# Reading a Nanobody Interface on L-Rhamnose Mutarotase, One Mutation at a Time

Target, L-rhamnose mutarotase from Actinomycetes: MRIALHTRVRADRVDAYEQAHREVPAELTRAIRAAGCTSWTIWRSGTELFHLLECEDYASLLAALEKLPVNMAWQARMAELLDVVHDYSDEGADAGLPVVWQL

Starting nanobody, numbered sequentially along the chain: QVQLVESGGGSVQAGGSLRLSCAASGNVLSIFLLGWFRQAPGKEREGVAALLRGGERTYYADSVKGRFTVSLDNAKNTVYLQMNSLKPEDTALYYCAAGVFIILARSLSRKSYRYWGQGTQVTVSA

Folding the sequences together gives this model.
Amino acid sequence: MRIALHTRVRADRVDAYEQAHREVPAELTRAIRAAGCTSWTIWRSGTELFHLLECEDYASLLAALEKLPVNMAWQARMAELLDVVHDYSDEGADAGLPVVWQL
Amino acid sequence: QVQLVESGGGSVQAGGSLRLSCAASGNVLSIFLLGWFRQAPGKEREGVAALLRGGERTYYADSVKGRFTVSLDNAKNTVYLQMNSLKPEDTALYYCAAGVFIILARSLSRKSYRYWGQGTQVTVSA
């Protein structure tokens, strides 16, 4: 299944965000793949971040990652860099963006 | 696992104040987003206020801005909701919630919160 997400990086943390993603821990990458995620791409436009994930079961992926210390450390790192989107509906968060058209 | 227990609800006249508390226990280091939601009878649960742990950021629904304040005592793992200038339309069951994935979070989206308390009733009479 494909999941599209929209997130935001803090305006003064763009370079730090990109540097952090050059250093994604191998343990985290292995856990993501082991949970059935075959692809995760993040695009940036200014401070806006767009994700496309391909995984077997998105809820199972999140449940597997939640328990891992390496994931908790990664979330702590990201908490210093991300700007949580305010007043958005469920669209683009955990629930993902709605599909408008698919070839 | 994370457990959340709310307290501090009660009855108050319009214009009054209440402070809600929510004690977190269990794997509290996994919590990156703390939120307050409320549900009036016959309505859906709606986001009221949220706090990003470690980032000093707070978020409020437009209907409560300037009246409600969310805060966190890290030493006690307790989040508070100070509610001032209460109105009858603030009457609801108030829930504490915790999110564990900052990379997927929206401040007042129910889907951003993994763990929920049982709720504490707030009643505001005219």

Every structure here is computed, and the effect of each sequence change is inferred from how a structure prediction model rates the interface; nothing was measured in a laboratory.

## Round 1: I102→Y / L108→I / R110→W

Q: All three positions lie in CDR3, the nanobody's third binding loop. In the parent, here the starting design, binder I102 touches target Q75, M78 and A79, and its backbone hydrogen-bonds to Q75. L108 rests against target H86, while R110 only grazes D90. What happens when I102 becomes tyrosine, L108 isoleucine and R110 tryptophan?

A: The predicted effect is strongly negative, and the parent stays. The model doesn't settle on a placement for the variant, so its new contacts can't be read. Tyrosine and tryptophan are both bulkier than what they replace, and crowding may be the trouble, but the three mutations can't be separated.

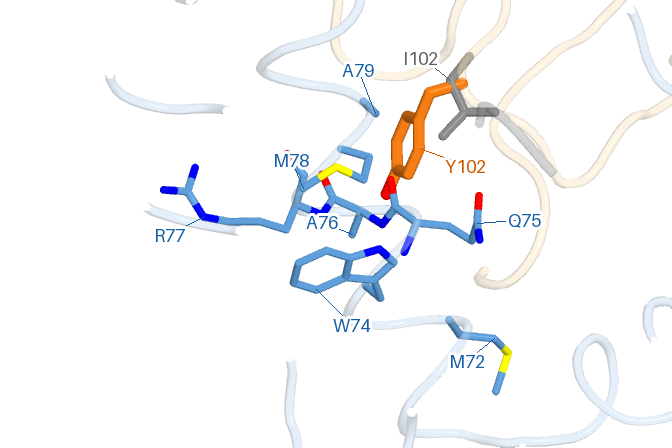
I102→Y laid onto the earlier design's pose, near target residues M72, Q75, M78 and A79; the old side chain is gray, the new one orange and the target's residues blue. The close-ups each come from a single predicted structure, whose polar contacts are dashed; the text counts only contacts that most of the models share.

## Round 2: I102→E

Q: The same CDR3 position changes alone. Binder I102 is a greasy side chain set against target Q75, M78 and A79. What does a negatively charged glutamate do there?

A: It ranks worse than the parent, which is kept. The backbone hydrogen bond to Q75 survives, and E102 now sits against M78 and L82. Elsewhere, binder F32 loses its contacts with Q75 and A76. A likely reason is that a charged group is poorly suited to neighbors as nonpolar as methionine and leucine.

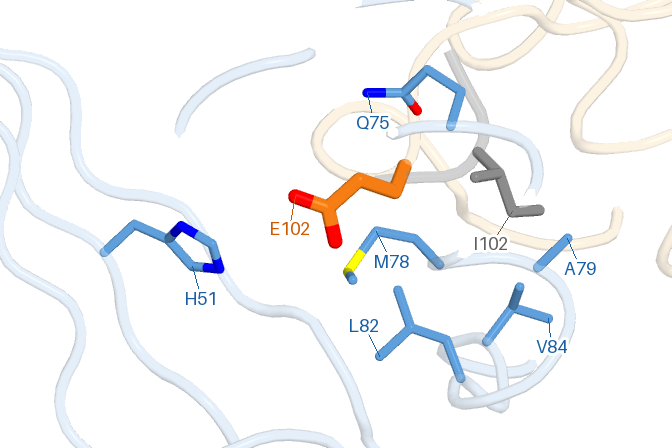
I102→E beside target residues Q75, M78, A79 and L82.

## Round 3: S30→R / Y59→M / F101→Q / L104→A

Q: This set spans all three binding loops. S30, in CDR1, lightly meets target M72. Y59, in CDR2, lies against V84 and H86. In CDR3, F101 covers L62, L65 and E66, and L104 touches L5 and L62. What follows from arginine, methionine, glutamine and alanine at these positions?

A: The modelled interaction gets much weaker, so the parent is unchanged. No reliable placement emerges from which to read contacts. Glutamine is more polar than phenylalanine and alanine is smaller than leucine, so the loss of nonpolar cover over L62 may contribute. Which mutation matters most remains open.

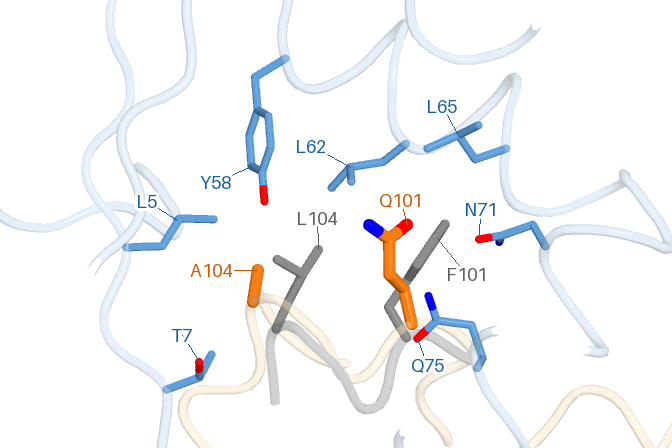
F101→Q and L104→A near target residues L5, L62 and L65.

## Round 4: V100→P / I103→L / S107→G

Q: Three CDR3 residues change together. V100 touches target E66. I103 nestles among W40, Q75, M78 and L82, with a backbone hydrogen bond to Q75. S107 pairs backbone to backbone with V85, and its side chain hydrogen-bonds to H86. Do proline, leucine and glycine serve as well?

A: They rank worse, and the parent carries on. P100 still meets E66, but L103 keeps only W40, and G107 has no more than a slight touch on V84 and V85. The backbone hydrogen bond from binder Y60 to H86 also goes. Glycine has no side chain to replace serine's hydrogen bond, which may be part of the cost, though the set doesn't isolate it.

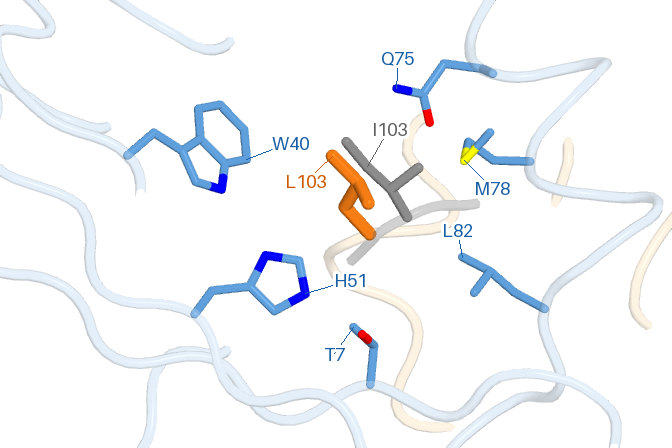
I103→L beside target residues W40, Q75, M78 and L82.

## Round 5: F32→D

Q: Binder F32, in CDR1, places an aromatic ring against target Q75, A76 and A79. What if that ring is exchanged for a small, negatively charged aspartate?

A: The predicted effect is negative, and large for a single mutation. The parent stays. The variant has no dependable modelled placement, so its contacts are unknown. The simplest inference is that aspartate gives up nonpolar surface and brings a charge next to two alanines.

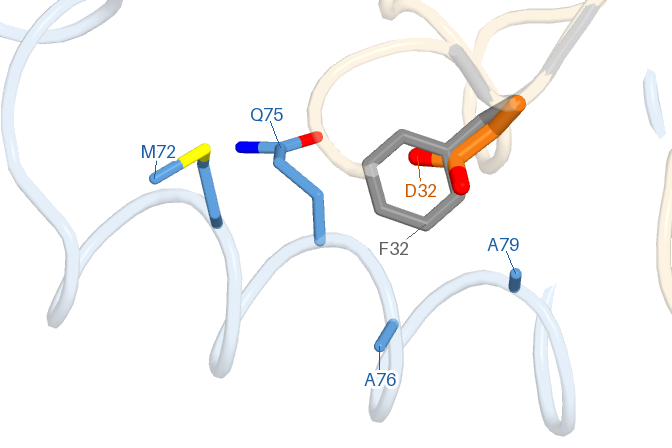
F32→D laid onto the earlier design's pose, near target residues M72, Q75, A76 and A79.

## Round 6: L104→E

Q: Binder L104, in CDR3, touches target L5 and L62, both nonpolar. Glutamate is longer and charged. How does the interface respond?

A: It ranks better, and L104→E is carried forward into a new parent. E104 turns to Y58 and A95. Around it, the backbone of V100 gains a hydrogen bond to Q75, I103 reaches L5, and the side chain of S107 hydrogen-bonds to the backbone of D87; F101 loses L65. Glutamate's polar end may suit a place beside tyrosine better than leucine does, but the neighboring shifts could matter just as much.

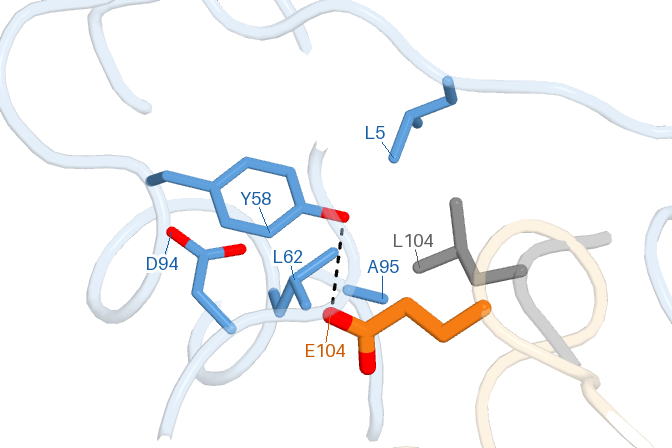
L104→E near target residues L5, Y58, L62 and A95.

## Round 7: R106→K

Q: Binder R106, in CDR3, lies against target V85 and D87. Lysine keeps the positive charge on a different side chain. Is the charge enough?

A: The modelled interaction gets weaker, and the parent is retained. K106 forms a salt bridge with D87 but no longer touches V85. Positive charge alone therefore seems not to account for what arginine offers here, though the contacts don't fully explain the drop.

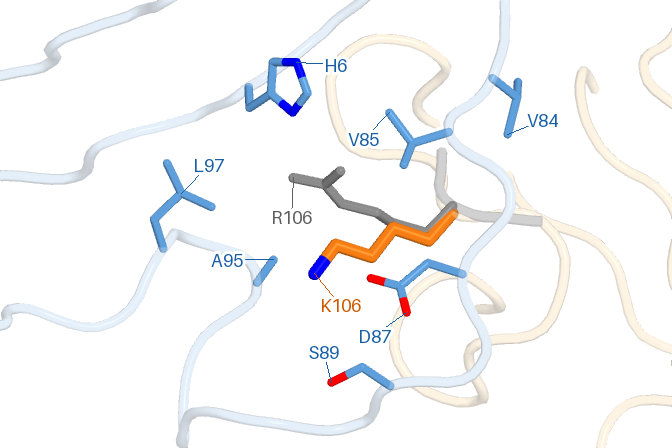
R106→K near target residues V85, D87 and A95.

## Round 8: G54→A / I103→W / R110→E

Q: G54, in CDR2, has no steady contact with the target. In CDR3, I103 now touches target L5 and W40, while R110 only skims D90. What do alanine, tryptophan and glutamate bring?

A: The predicted effect is positive, and all three mutations join the parent. W103 spreads over L5, W40, L62, L65 and Q75, and its side chain hydrogen-bonds to Y58. A54 brushes A79, and E110 has no steady contact. Some neighbors gain contacts and others lose them: R57's side chain now hydrogen-bonds to the backbone of L82, while Y59 gives up its hydrogen bonds to D83 and to the backbone of V84. Tryptophan's large aromatic surface is the most visible change and a plausible contributor, but it was not tested alone.

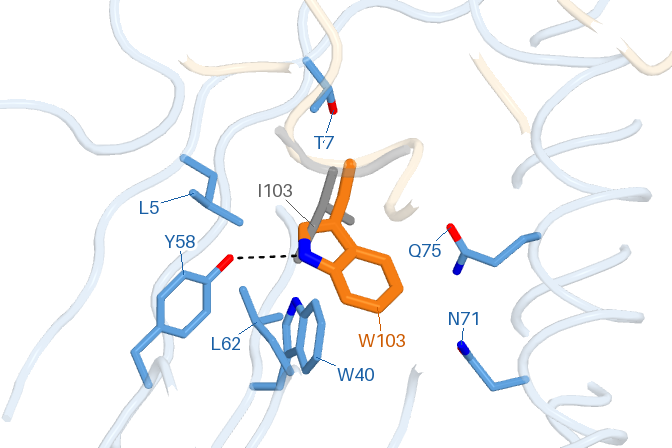
I103→W among target residues L5, W40, Y58, L62 and Q75.

## Round 9: L108→F

Q: In the current parent, binder L108, in CDR3, has no steady contact with the target. Does a larger, aromatic phenylalanine find one, and does that help?

A: It finds one but ranks worse, so L108 remains. F108 rests on target H86, while R106 gains A95 and S109 gains D94. Contacts are added and none is listed as lost, so they don't explain this result.

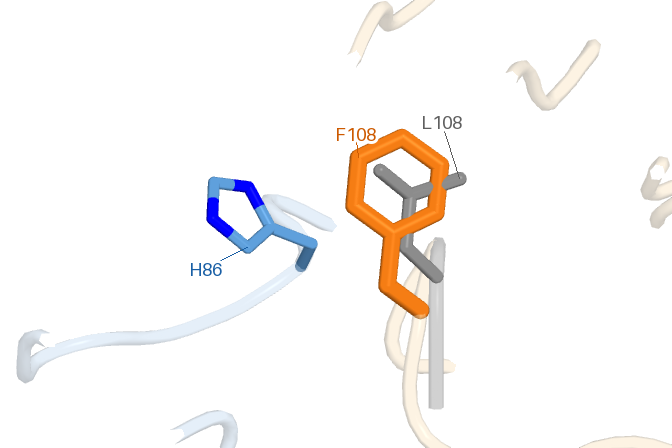
L108→F beside target residue H86.

## Round 10: F32→L / L52→F / F101→I

Q: F32, in CDR1, no longer has a steady contact. L52, in CDR2, touches target V84 and V85. F101, in CDR3, covers L62, L65 and E66. What if leucine, phenylalanine and isoleucine take their places?

A: The set ranks far worse, and the parent holds. L32 meets Q75, F52 meets A79 and V84, and I101 keeps only L62. R114 gains a salt bridge with E66, without rescuing the result. Isoleucine lacks phenylalanine's flat ring, which may explain F101's narrower reach, but the blame can't be assigned to one mutation.

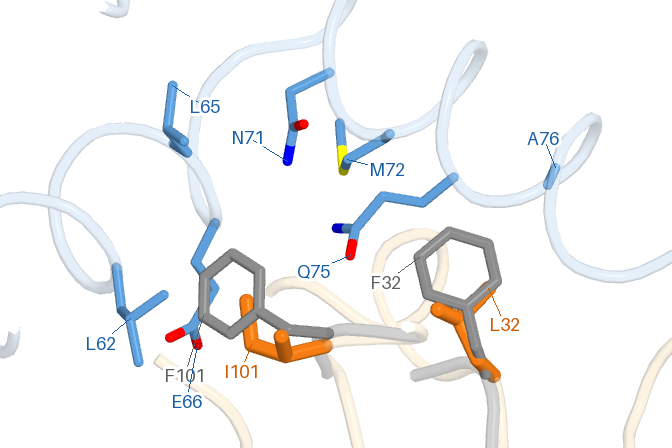
F32→L and F101→I near target residues L62, L65, E66 and Q75.

## Round 11: S30→N / F101→H / W103→F

Q: S30, in CDR1, touches target M72. F101 again covers L62, L65 and E66, and W103 spans L5, W40, L62, L65 and Q75 with a side-chain hydrogen bond to Y58. Can asparagine, histidine and phenylalanine stand in?

A: The modelled interaction gets much weaker, and the parent is kept. No trustworthy placement results. Histidine is more polar than phenylalanine, and phenylalanine can't form tryptophan's side-chain hydrogen bond; either could hurt, as could asparagine.

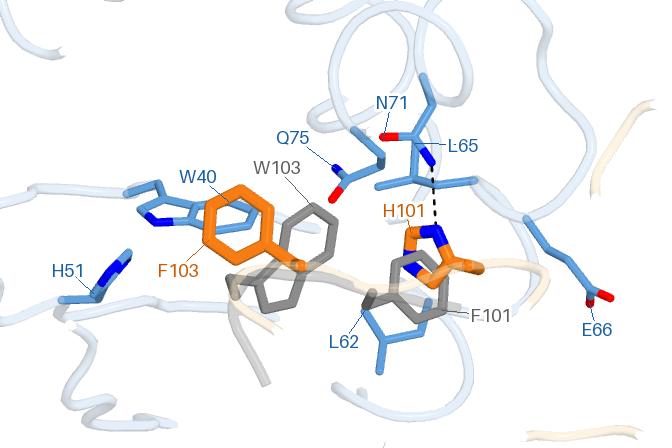
F101→H and W103→F near target residues W40, L62, L65 and Q75.

## Round 12: L52→A

Q: Binder L52, in CDR2, is a nonpolar side chain lying on target V84 and V85. What happens when it is trimmed to alanine, with everything else held fixed?

A: The predicted effect is strongly negative, so leucine stays in the parent. A52 has no steady contact with the target, and S30 loses M72 as well. Alanine is probably too small to fill leucine's place against the valines.

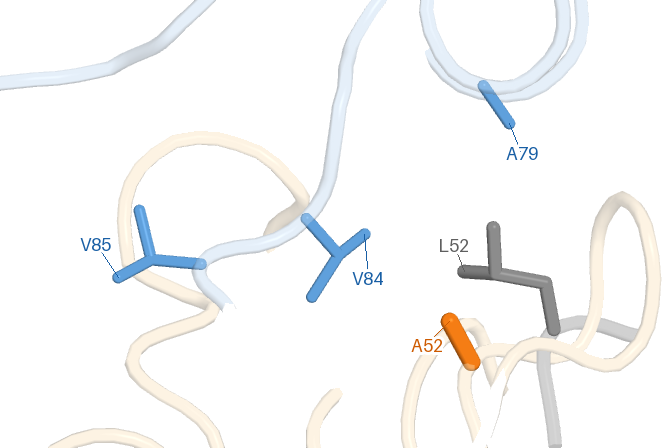
L52→A near target residues A79, V84 and V85.

## Round 13: L29→D / Y59→N / S107→A / Y115→D

Q: L29, in CDR1, grazes target M72. Y59, in CDR2, touches V85 and D87, and its side chain hydrogen-bonds to the backbone of D87. In CDR3, S107 pairs backbone to backbone with V84 and touches V85, while Y115's side chain touches and hydrogen-bonds to E66. How do aspartate, asparagine, alanine and aspartate compare?

A: Far worse, by the model's ranking; the parent is unchanged. A107 keeps both of its predecessor's contacts, and D29 still grazes M72. N59 hydrogen-bonds to the backbone of V85 but loses D87. D115 has no steady contact, and S30 and V100 lose theirs with M72 and E66. Placing an acid near acidic E66 is a reasonable suspect, though not an isolated one.

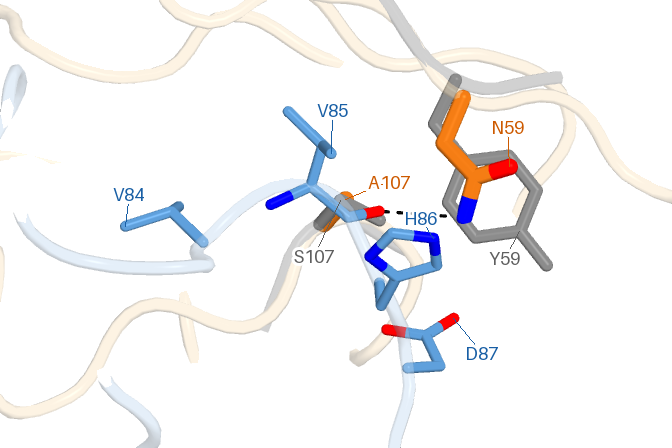
Y59→N and S107→A near target residues V84, V85, H86 and D87.

## Round 14: L29→D / W103→I / E104→L

Q: L29→D returns, now with two CDR3 mutations that restore the starting residues. W103 has its broad set of contacts and its hydrogen bond to target Y58. E104 also hydrogen-bonds to Y58 and touches A95. What does the combination do?

A: It ranks far worse, and the parent remains. I103 settles on W40, Q75, M78 and L82 with a backbone hydrogen bond to Q75, and L104 touches L62. S109 gains a hydrogen bond to D90 and R114 a salt bridge with E66, yet S30 loses M72 and R57 loses its bond to the backbone of L82. Both side-chain hydrogen bonds to Y58 disappear, a possible cost, but L29→D clouds the reading.

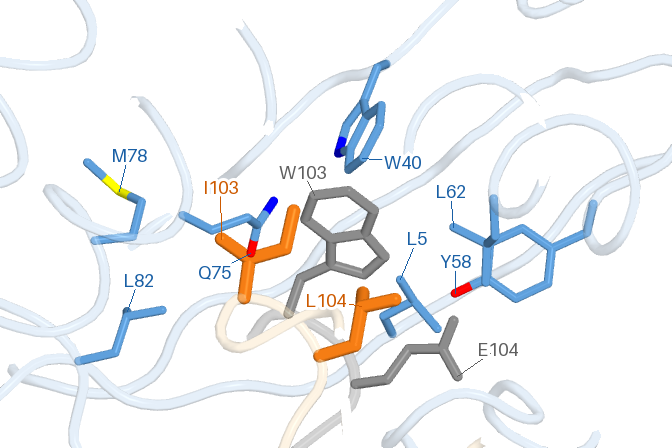
W103→I and E104→L near target residues W40, Y58, L62, Q75 and M78.

## Round 15: F32→V / R53→K / G99→A / L108→F

Q: None of these four residues has a steady target contact in the parent. F32 is in CDR1, R53 in CDR2, and G99 and L108 in CDR3. What do valine, lysine, alanine and phenylalanine do together?

A: The set ranks better, and all four mutations enter the parent. V32 touches Q75 and F108 rests on H86, while K53 and A99 still have no steady contact. L29 gains M72, and S109's backbone hydrogen-bonds to H86; A105 loses V84. F108 made the same H86 contact when tested alone and ranked worse, so that contact can't be the whole explanation. The gain belongs to the group.

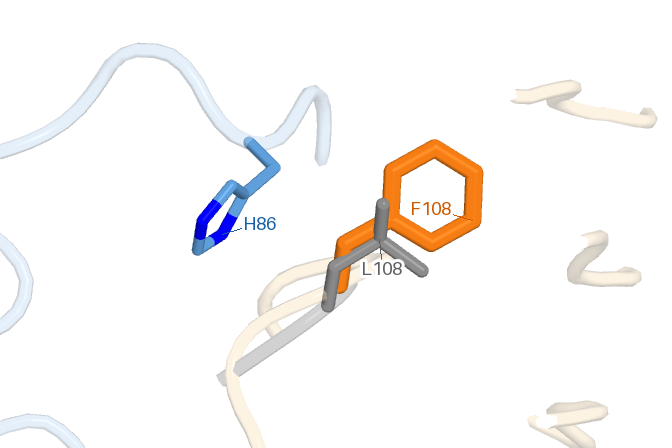
L108→F beside target residue H86.

## Round 16: S109→L

Q: Binder S109, in CDR3, holds target H86 through a backbone hydrogen bond. Leucine leaves the backbone in place and adds a nonpolar side chain. Does the extra bulk pay?

A: The ranking is about the same, so the parent keeps serine. L109 retains the backbone bond and adds contacts with H86, A93 and D94. Those extra contacts seem to be worth little, perhaps because aspartate is a poor partner for a nonpolar side chain.

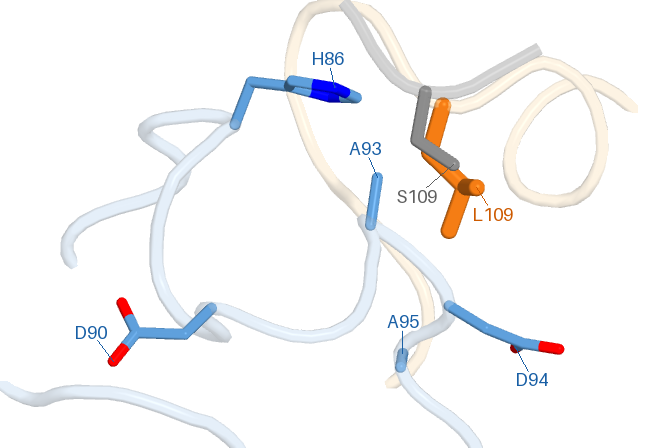
S109→L near target residues H86, A93 and D94.

## Round 17: E104→L

Q: Binder E104 now hydrogen-bonds to target Y58 and touches A93 and D94. What happens when leucine returns here alone?

A: Almost nothing changes in the ranking, and glutamate stays. L104 touches only A93. R114 gains a salt bridge with E66 and K111 gains A93, while L29, S30 and L52 lose contacts with M72, E66 and A79. Gains and losses may roughly cancel. The preference for glutamate seen in the starting context is not evident in this one.

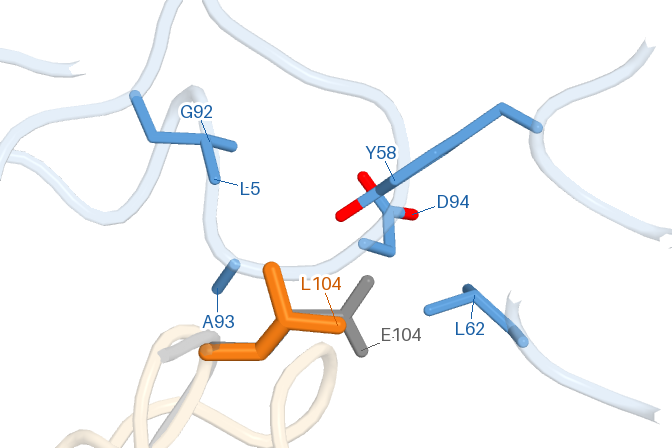
E104→L near target residues Y58, L62, A93 and D94.

## The best design and what this target wants

The best-ranked design is the parent from the round that added F32→V, R53→K, G99→A and L108→F. It also carries L104→E, G54→A, I103→W and R110→E, and the model ranks it far better than the start.

Final nanobody: QVQLVESGGGSVQAGGSLRLSCAASGNVLSIVLLGWFRQAPGKEREGVAALLKAGERTYYADSVKGRFTVSLDNAKNTVYLQMNSLKPEDTALYYCAAAVFIWEARSFSEKSYRYWGQGTQVTVSA

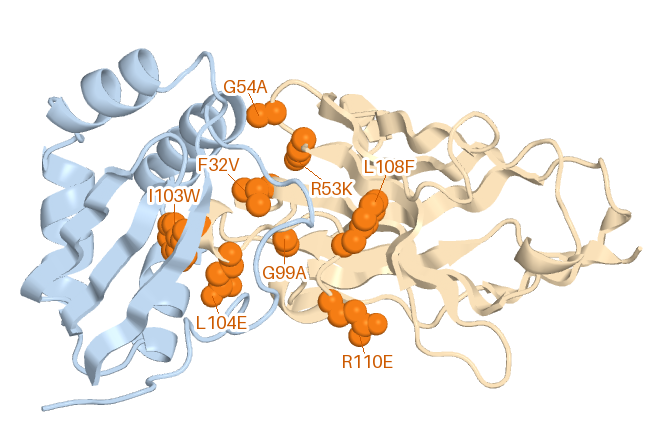
The whole final complex, with the target pale blue, the binder pale orange and the side chains that differ from the start shown as orange spheres.

The predictions favor a CDR3 with a nonpolar core. Position 102 wants a nonpolar side chain against target Q75, M78 and A79; glutamate is unfavorable there on its own. Position 103 appears to favor tryptophan, which covers L5, W40, L62 and L65 and hydrogen-bonds to Y58, although every test there came with other mutations. Phenylalanine at 101 is worth keeping over L62 and E66: glutamine, isoleucine and histidine all appeared in sets that ranked far worse, but none was tried alone.

In CDR2, leucine at 52 is the clearest requirement, since trimming it to alanine is costly by itself. Tyrosine at 59 is a sensible choice near V84 and V85, with less certainty. In CDR1, position 32 should avoid aspartate; valine is accepted within a favorable set.

Around the rim, arginine at 106 is predicted to do better than lysine, and tyrosine at 115 offers E66 a hydrogen bond where an acid would not be expected to help. Position 104 tolerates glutamate or leucine in the final context, and 109 tolerates serine or leucine. Phenylalanine at 108 depends on its surroundings.

The broad lesson is to match nonpolar side chains to the target's nonpolar patches, keep acids away from them, and not assume that an added contact means a better predicted interface.